Interface substitutions in a helical minibinder against an archaeal transglutaminase-like domain

The site addressed here poses a mixed chemical problem. A helical face offers a tyrosine, small nonpolar side chains and a cysteine, acidic residues lie nearby, and strands expose backbone groups alongside aromatic and aliphatic side chains. A binder must cover the nonpolar surface while satisfying the charges and polar groups around it. The target is a transglutaminase-like domain-containing protein from Archaea, and the binder is an 82-residue helical minibinder. All structures and outcomes described here are computed from modeled interfaces; none is measured.

Target sequence: MRQVSYAGQKIDTFIAENKNLDFHDYVTSVSSFLDNTVQKAYKKPEALFRIDNCLYFTSVGAYIMQCMGIDRAEIIVYQGWGTCEQAAILIEELLHGAGYETRQAFFKGIDHQWAEVKHNGTWLIIDPWYIGNFVEVHNLKNIRPEFQNATGVIVQYKNGTLIDASQEHGYLP
Starting binder, the first reference: VRISDRQYQRAEEFLRRHPEVRERVEEKGGYSAELLFVVAFLADIGFSPETALKALRLLRENSLSATEVVLLYFPLYLRRLR

Predicted structure:
Amino acid sequence: MRQVSYAGQKIDTFIAENKNLDFHDYVTSVSSFLDNTVQKAYKKPEALFRIDNCLYFTSVGAYIMQCMGIDRAEIIVYQGWGTCEQAAILIEELLHGAGYETRQAFFKGIDHQWAEVKHNGTWLIIDPWYIGNFVEVHNLKNIRPEFQNATGVIVQYKNGTLIDASQEHGYLP
Amino acid sequence: VRISDRQYQRAEEFLRRHPEVRERVEEKGGYSAELLFVVAFLADIGFSPETALKALRLLRENSLSATEVVLLYFPLYLRRLR
């Protein structure tokens, strides 16, 4: 069984070995780390039958799992599975650990969450599992037809502040 | 603690029904994720706005953490199911 401290070392080693890459290559490496480390919970049968995964998908169970630390990067790497939320958290931690300014984002009206990074004064979406990488946030509404059904976007900063960023993402206030 | 999009939705529904609670989760320029997490949790387990106001007061006084609120109130929810 892998220990949580080993998972944290894997994260630290990845950042130390790759942080000198230029931005685009670093994000590409982050995407590869995610794919090699974390299985999509809905695509792995063993993950679907795990009690902790089942608890997470219930509304009340999610609060319990968050209190147990499922939303920390080292726990995500240790467990090896996640949803869009876990992917976004891990991506944000790898970007933040390399010195980039980051935040989490999610739709109002669609069940999806992703990481954003500020680069050269512009917020970019980094979501290799769904939205895509390097998407400027003001273009979000036009990436897929179903994104027109959202009413806005909420961003969540690492300090715990939530801001309505709908206008920044191309939605009406 | 982080809040999910589903938890944000639950908190917003509760705050629409109980606007007296909304000021207690606001911070400069936005909302507090920790306070919204607690509101969402208490709303999901069916507790009153009075309970939410009490829990939020204790959090703002640093008398409890969000985790401690969950650990305190989850057993009470389980007793209601019996």

In the starting model, the binder's Arg2 pairs with the target's Glu92, while Ile3 and Ala33 meet the strands around Gln156, Gly160 and Leu162. Helix 3 of the binder lies along the target's Tyr63, and helix 5 reaches Val60, Ile64 and Cys67. Each mutant below is compared with the reference current at that point.

1. The binder bearing p.Phe41Leu/p.Thr67Trp is predicted to underperform the reference by a wide margin. In the reference, Phe41 on helix 3 packs against the target's Tyr63 and Thr67 on helix 5 against Cys67. Leu41 touches the target's Val60 instead, whereas Trp67 covers both Tyr63 and Cys67. The whole binder shifts, possibly because the much larger indole crowds a place that held a small side chain. The reference is retained.

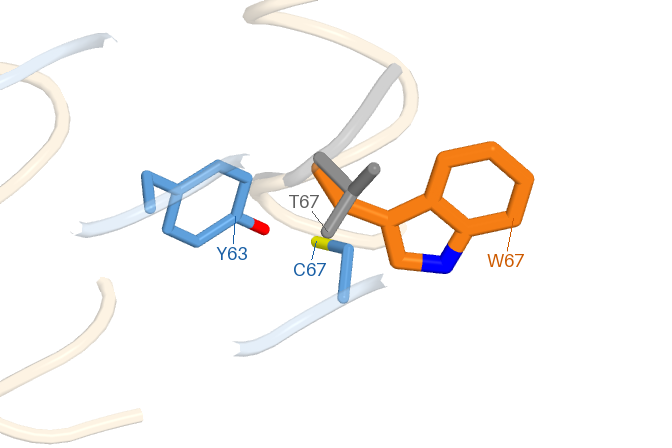
Binder substitution p.Thr67Trp, with the old side chain in gray, the new one in orange and the target's Tyr63 and Cys67 in blue. Each close-up shows one of several predicted models, with close polar atoms joined by dashes; the text goes by what most predictions agree on, which may be fewer bonds.

2. What is modeled in this case is p.Asp44Glu/p.Phe74Tyr, and it appears to impair binding to the target severely. Asp44 on helix 3 hydrogen-bonds to the target's Tyr63; Glu44 bonds to Ser59 instead. On helix 5, Tyr74 keeps the contact of Phe74 with the target's Val60 but not that with Ile64. The binder again moves. Glutamate keeps the charge but is longer, which may be enough to misplace it beside Tyr63. The reference stands.

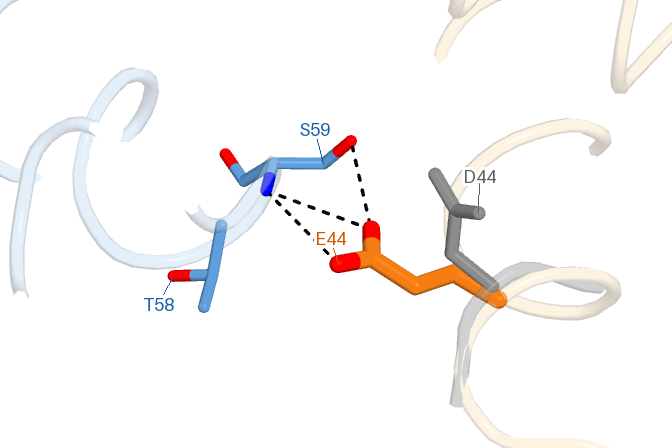
Binder substitution p.Asp44Glu beside the target's Thr58 and Ser59, with the old binder laid onto the new pose.

3. With p.Ala40Asp/p.Asp44Lys applied, binding to the target is presumably reduced. Both residues lie on helix 3 against the target's Tyr63. Asp40 replaces a hydrogen bond from the Ala40 backbone with one from its side chain, and Lys44 packs on the target's Ser59 and Tyr63 without the hydrogen bond that Asp44 makes. The loss of that polar contact, with the charge reversed, plausibly contributes. The mutant is not carried forward.

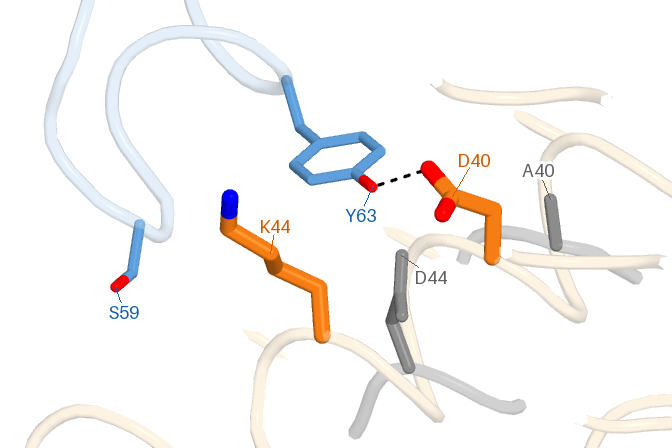
Binder substitutions p.Ala40Asp and p.Asp44Lys beside the target's Ser59 and Tyr63.

4. Introduced into this binder, p.Arg2Gly/p.Asp44Ser is predicted to be a severe setback for binding. Arg2, in the N-terminal loop, forms a salt bridge with the target's Glu92 and packs on Ile89 and Gln156; Asp44 contacts Tyr63. The model gives no reliable placement for the mutant, so its new contacts cannot be read. Glycine has no side chain with which to pair with Glu92, a likely part of the loss. The reference is unchanged.

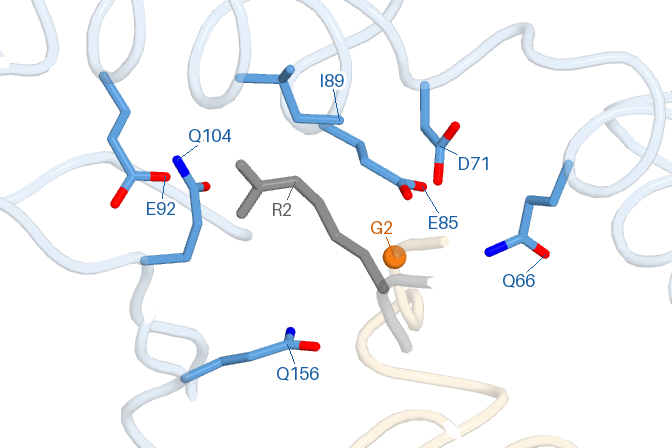
Binder substitution p.Arg2Gly near the target's Glu92, Ile89 and Gln156, with the variant laid onto the earlier design's pose.

5. The binder bearing p.Val70Ser/p.Phe74Leu is predicted to underperform the reference. Both positions are on helix 5. Val70 packs on the target's Cys67, but Ser70 has no lasting contact; Leu74 keeps Ile64 and gives up Val60. The smaller nonpolar surface offers a plausible reason. The binder's Ile45 also loses its contact with Val60. Neither substitution is kept.

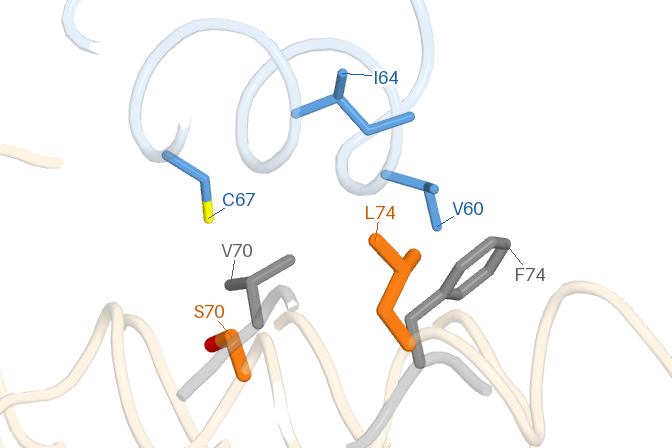
Binder substitutions p.Val70Ser and p.Phe74Leu beside the target's Val60, Ile64 and Cys67.

6. What is modeled in this case is p.Ser4Asn/p.Thr67Ser, and it appears to enhance binding to the target. Ser4, in the N-terminal loop, makes only marginal contact, whereas Asn4 packs on the target's Glu85. Ser67 still packs on Cys67, as Thr67 does. Elsewhere, the binder's Arg6 gains a hydrogen bond to the backbone of Ser59 and Tyr31 packs on Leu162, while Phe41 loses its backbone hydrogen bond to Tyr63. The longer, polar asparagine may suit the acidic neighbor, but the two substitutions are not separated. Both enter the new reference.

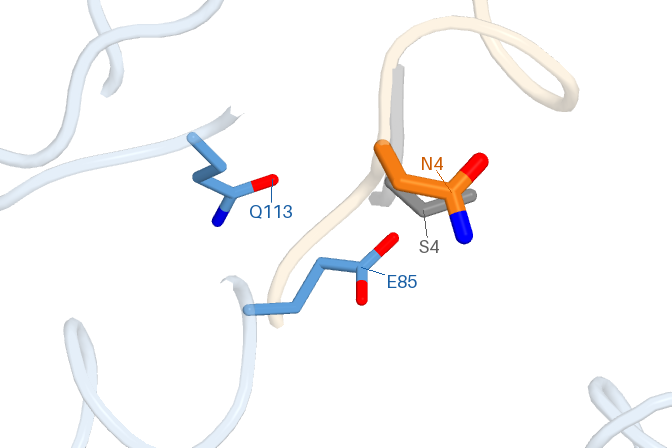
Binder substitution p.Ser4Asn beside the target's Glu85 and Gln113.

7. With p.Asp5Val/p.Glu27Asp applied, binding to the target is presumably reduced. On helix 1, Val5 keeps the packing of Asp5 on the target's Phe106 and adds Asp111. In a loop, Glu27 lies close to Gly160 and Thr161, but Asp27 makes no steady contact, perhaps because it is shorter. The binder's Arg6 exchanges its bond to Ser59 for a salt bridge with Asp111, and Arg2 loses packing on Ile89 and Gln104. The reference remains the Asn4/Ser67 binder.

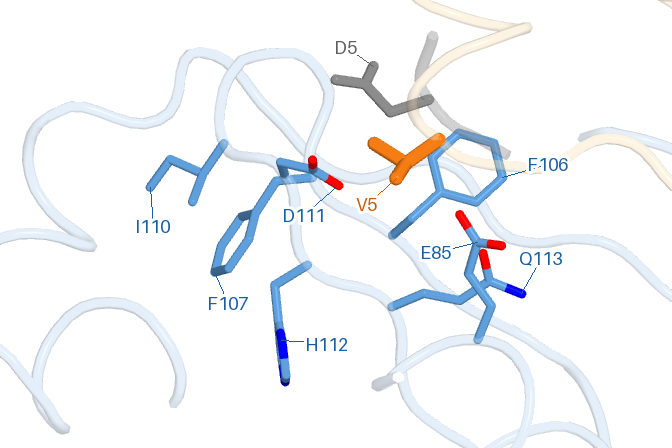
Binder substitution p.Asp5Val among target residues including Phe106, Asp111 and His112.

8. Introduced into this binder, p.Phe41Asp/p.Asp44Tyr is predicted to be a severe setback for binding. Phe41 and Asp44 both contact the target's Tyr63 from helix 3. Asp41 instead packs on Thr58 and hydrogen-bonds to Ser59, while Tyr44 packs on Phe57. The binder shifts, and Arg2 loses its backbone hydrogen bond to the target's Gln66. Replacing an aromatic ring with a charged group probably weakens the hold on Tyr63. The reference does not change.

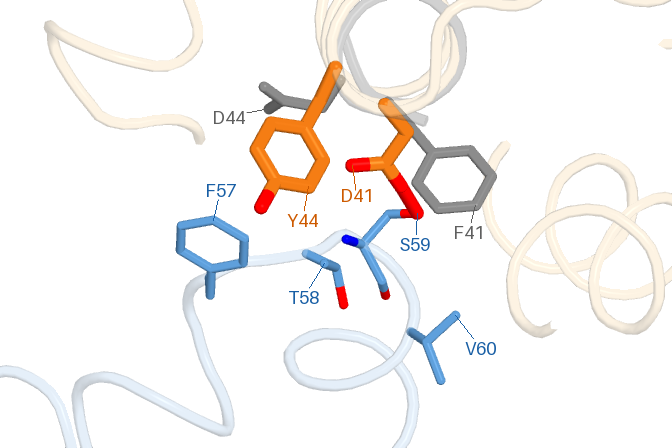
Binder substitutions p.Phe41Asp and p.Asp44Tyr near the target's Phe57, Thr58 and Ser59, with the old binder laid onto the new pose.

9. The binder bearing p.Ile3Gln/p.Asp5Gln is predicted to perform about like the reference. Gln3, in the N-terminal loop, keeps both the backbone hydrogen bond to the target's Gln156 and the packing on Leu162; Gln5, on helix 1, still packs on Phe106. The binder's Arg6 leaves Ser59 for salt bridges with Glu85 and Asp111. The preserved direct contacts fit the small change. Neither glutamine is adopted.

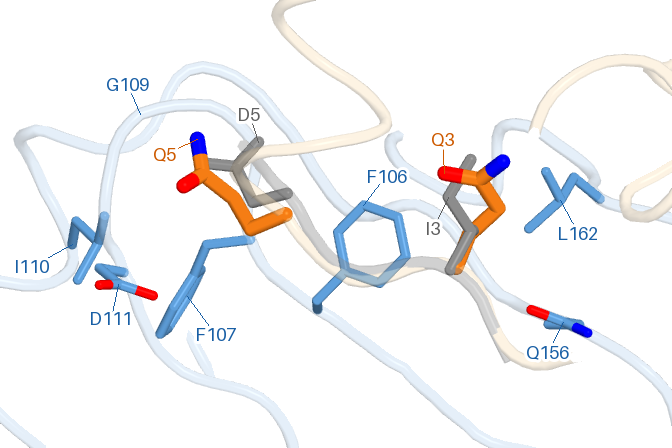
Binder substitutions p.Ile3Gln and p.Asp5Gln near the target's Phe106, Gln156 and Leu162.

10. What is modeled in this case is p.Asp5Thr/p.Tyr31Met, and it appears to leave binding to the target essentially unaffected. Thr5 retains the target's Phe106 and adds Asp111. In its loop, Met31 loses the side-chain packing of Tyr31 on Leu162 but keeps the backbone-to-backbone hydrogen bond there, which does not depend directly on side-chain identity. That may explain the tolerance. The reference is retained.

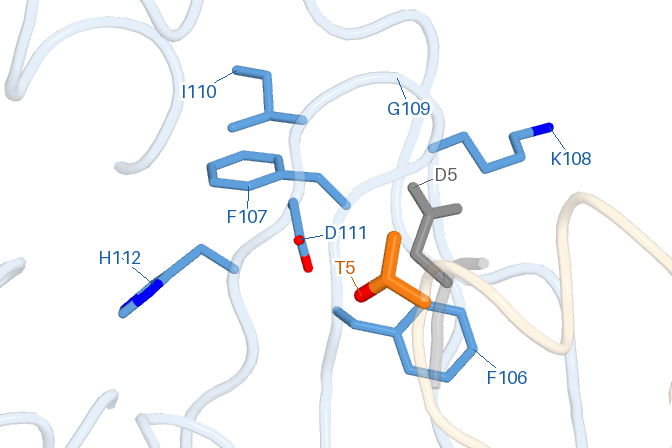
Binder substitution p.Asp5Thr near the target's Phe106, Lys108 and Asp111.

11. With p.Asp5Leu/p.Gln7Tyr applied, binding to the target is presumably reduced by a large amount. Both residues are on helix 1. Leu5 packs on the target's Phe106 and Asp111, and Tyr7 keeps the contact with Tyr63 and the hydrogen bond to Gln66. The losses lie elsewhere: the binder's Tyr31, Phe37 and Ile45 each give up a nonpolar contact. The contacts alone do not explain so large a drop. The reference stands.

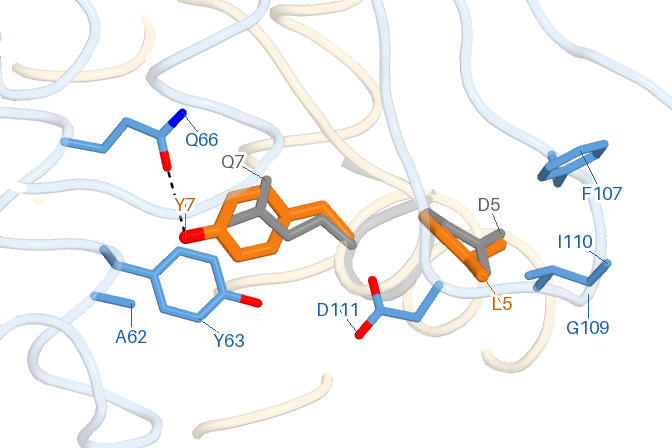
Binder substitutions p.Asp5Leu and p.Gln7Tyr near the target's Tyr63, Gln66 and Asp111.

12. Introduced into this binder, p.Arg2Asn/p.Phe41Gln is predicted to be a severe setback for binding. The reference has Arg2 paired with the target's Glu92 and Phe41 packed on Tyr63. No trustworthy placement emerges for the mutant, leaving its contacts unknown. Asparagine is uncharged and cannot replace the salt bridge, a probable contributor. The reference is unchanged.

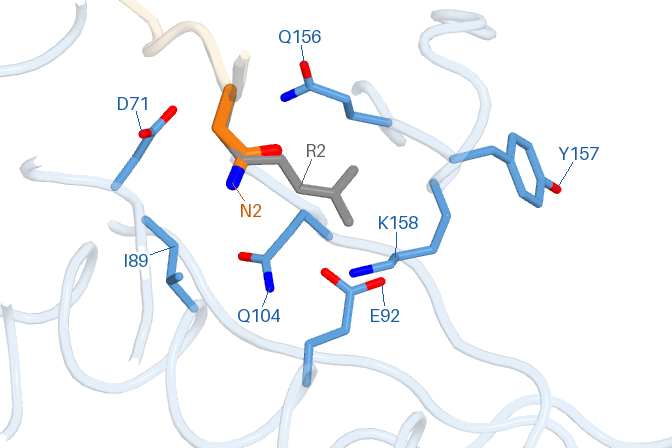
Binder substitution p.Arg2Asn near the target's Glu92, Gln104 and Gln156.

13. The binder bearing p.Arg2Glu/p.Ile45Met is predicted to underperform the reference by a wide margin. Arg2 again loses its place beside the target's Glu92, and Ile45, on helix 3, is the residue that packs on Val60. The modeled placement is too uncertain to yield new contacts. A glutamate at position 2 would bring negative charge toward an acidic neighbor, which is likely unfavorable. Neither substitution is carried forward.

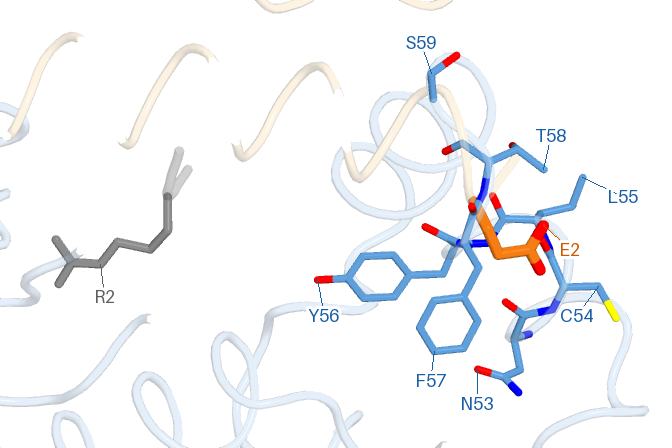
Binder substitution p.Arg2Glu near target residues including Asn53, Tyr56 and Ser59, with the variant laid onto the earlier design's pose.

14. What is modeled in this case is p.Ile3Leu/p.Phe74Tyr, and it appears to impair binding to the target. Leu3 keeps the backbone hydrogen bond to the target's Gln156 but loses the packing on Leu162. Tyr74 still touches Val60 and Ile64, though its added hydroxyl may be less at ease on this nonpolar patch. The binder's Arg6 also loses its contacts with Ser59. The reference remains in place.

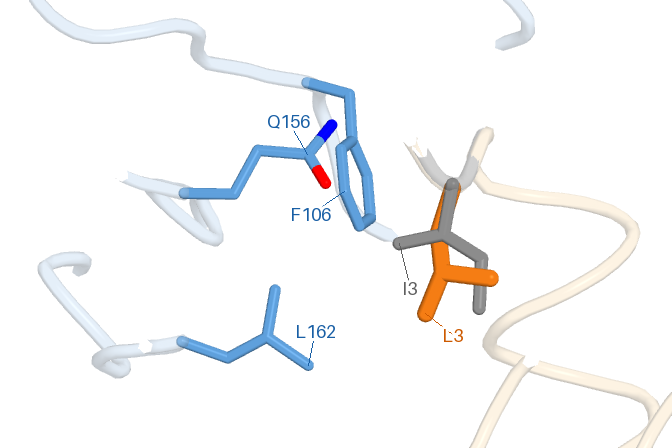
Binder substitution p.Ile3Leu near the target's Phe106, Gln156 and Leu162.

15. With p.Val1Met/p.Ala33Ile applied, binding to the target is presumably enhanced. Val1 only grazes the target's Gln156, and Met1 has no steady contact. On helix 3, Ile33 keeps the backbone hydrogen bond to Gly160 and the packing of Ala33 on Gly160 and Leu162, then extends to Gln156 and Thr161. Its larger nonpolar side chain plausibly accounts for part of the gain. The binder's Tyr8 also adds Lys108 and Leu162, although Arg2 loses Ile89. Both substitutions are carried forward.

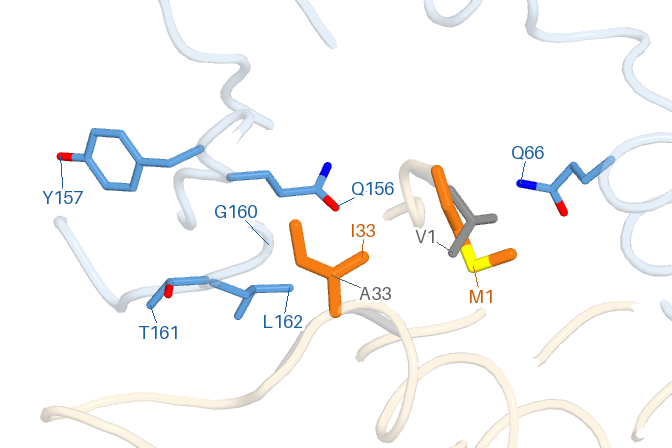
Binder substitutions p.Val1Met and p.Ala33Ile near the target's Gln156, Gly160, Thr161 and Leu162.

The last mutant is the best design overall. It combines p.Val1Met, p.Ser4Asn, p.Ala33Ile and p.Thr67Ser, and is predicted to bind far better than the starting binder.

Final binder: MRINDRQYQRAEEFLRRHPEVRERVEEKGGYSIELLFVVAFLADIGFSPETALKALRLLRENSLSASEVVLLYFPLYLRRLR

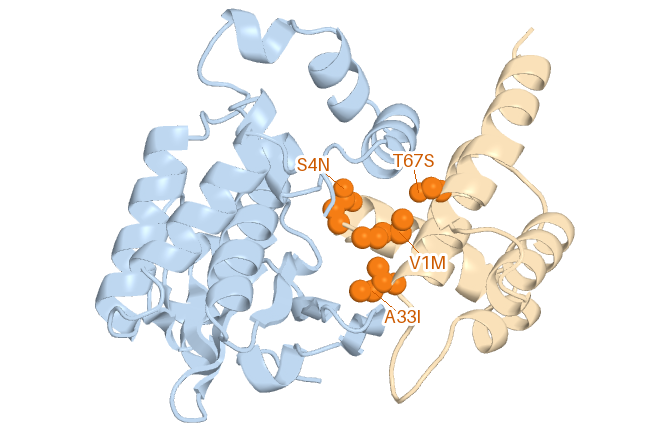
The whole final complex, with the target in pale blue, the binder in pale orange and the side chains that differ from the start as orange spheres.

The predictions favor a binder that keeps a positive charge at position 2 for the target's Glu92; glycine, asparagine and glutamate there all accompany large losses, though always with a second substitution. Around the target's Tyr63, they favor an aromatic ring at position 41 and aspartate at 44. Leucine, aspartate and glutamine at 41, and glutamate, lysine, serine and tyrosine at 44, all occur in weaker mutants, again never alone. Phenylalanine at 74 suits the patch of Val60 and Ile64 better than the leucine or tyrosine tried, and valine at 70 is best left nonpolar.

Near the target's Cys67, a small residue at 67 looks safer than tryptophan. At 33, a branched nonpolar side chain that spreads over Gly160 and Leu162 appears useful, as does a polar asparagine at 4 beside Glu85, but each arrived with a partner. Position 5 is more permissive: glutamine and threonine are nearly neutral, whereas valine and leucine appear only in weaker pairs. The main things to avoid are lost or reversed charge at position 2, a bulky ring at 67, and disruption of the aromatic and acidic contacts with Tyr63.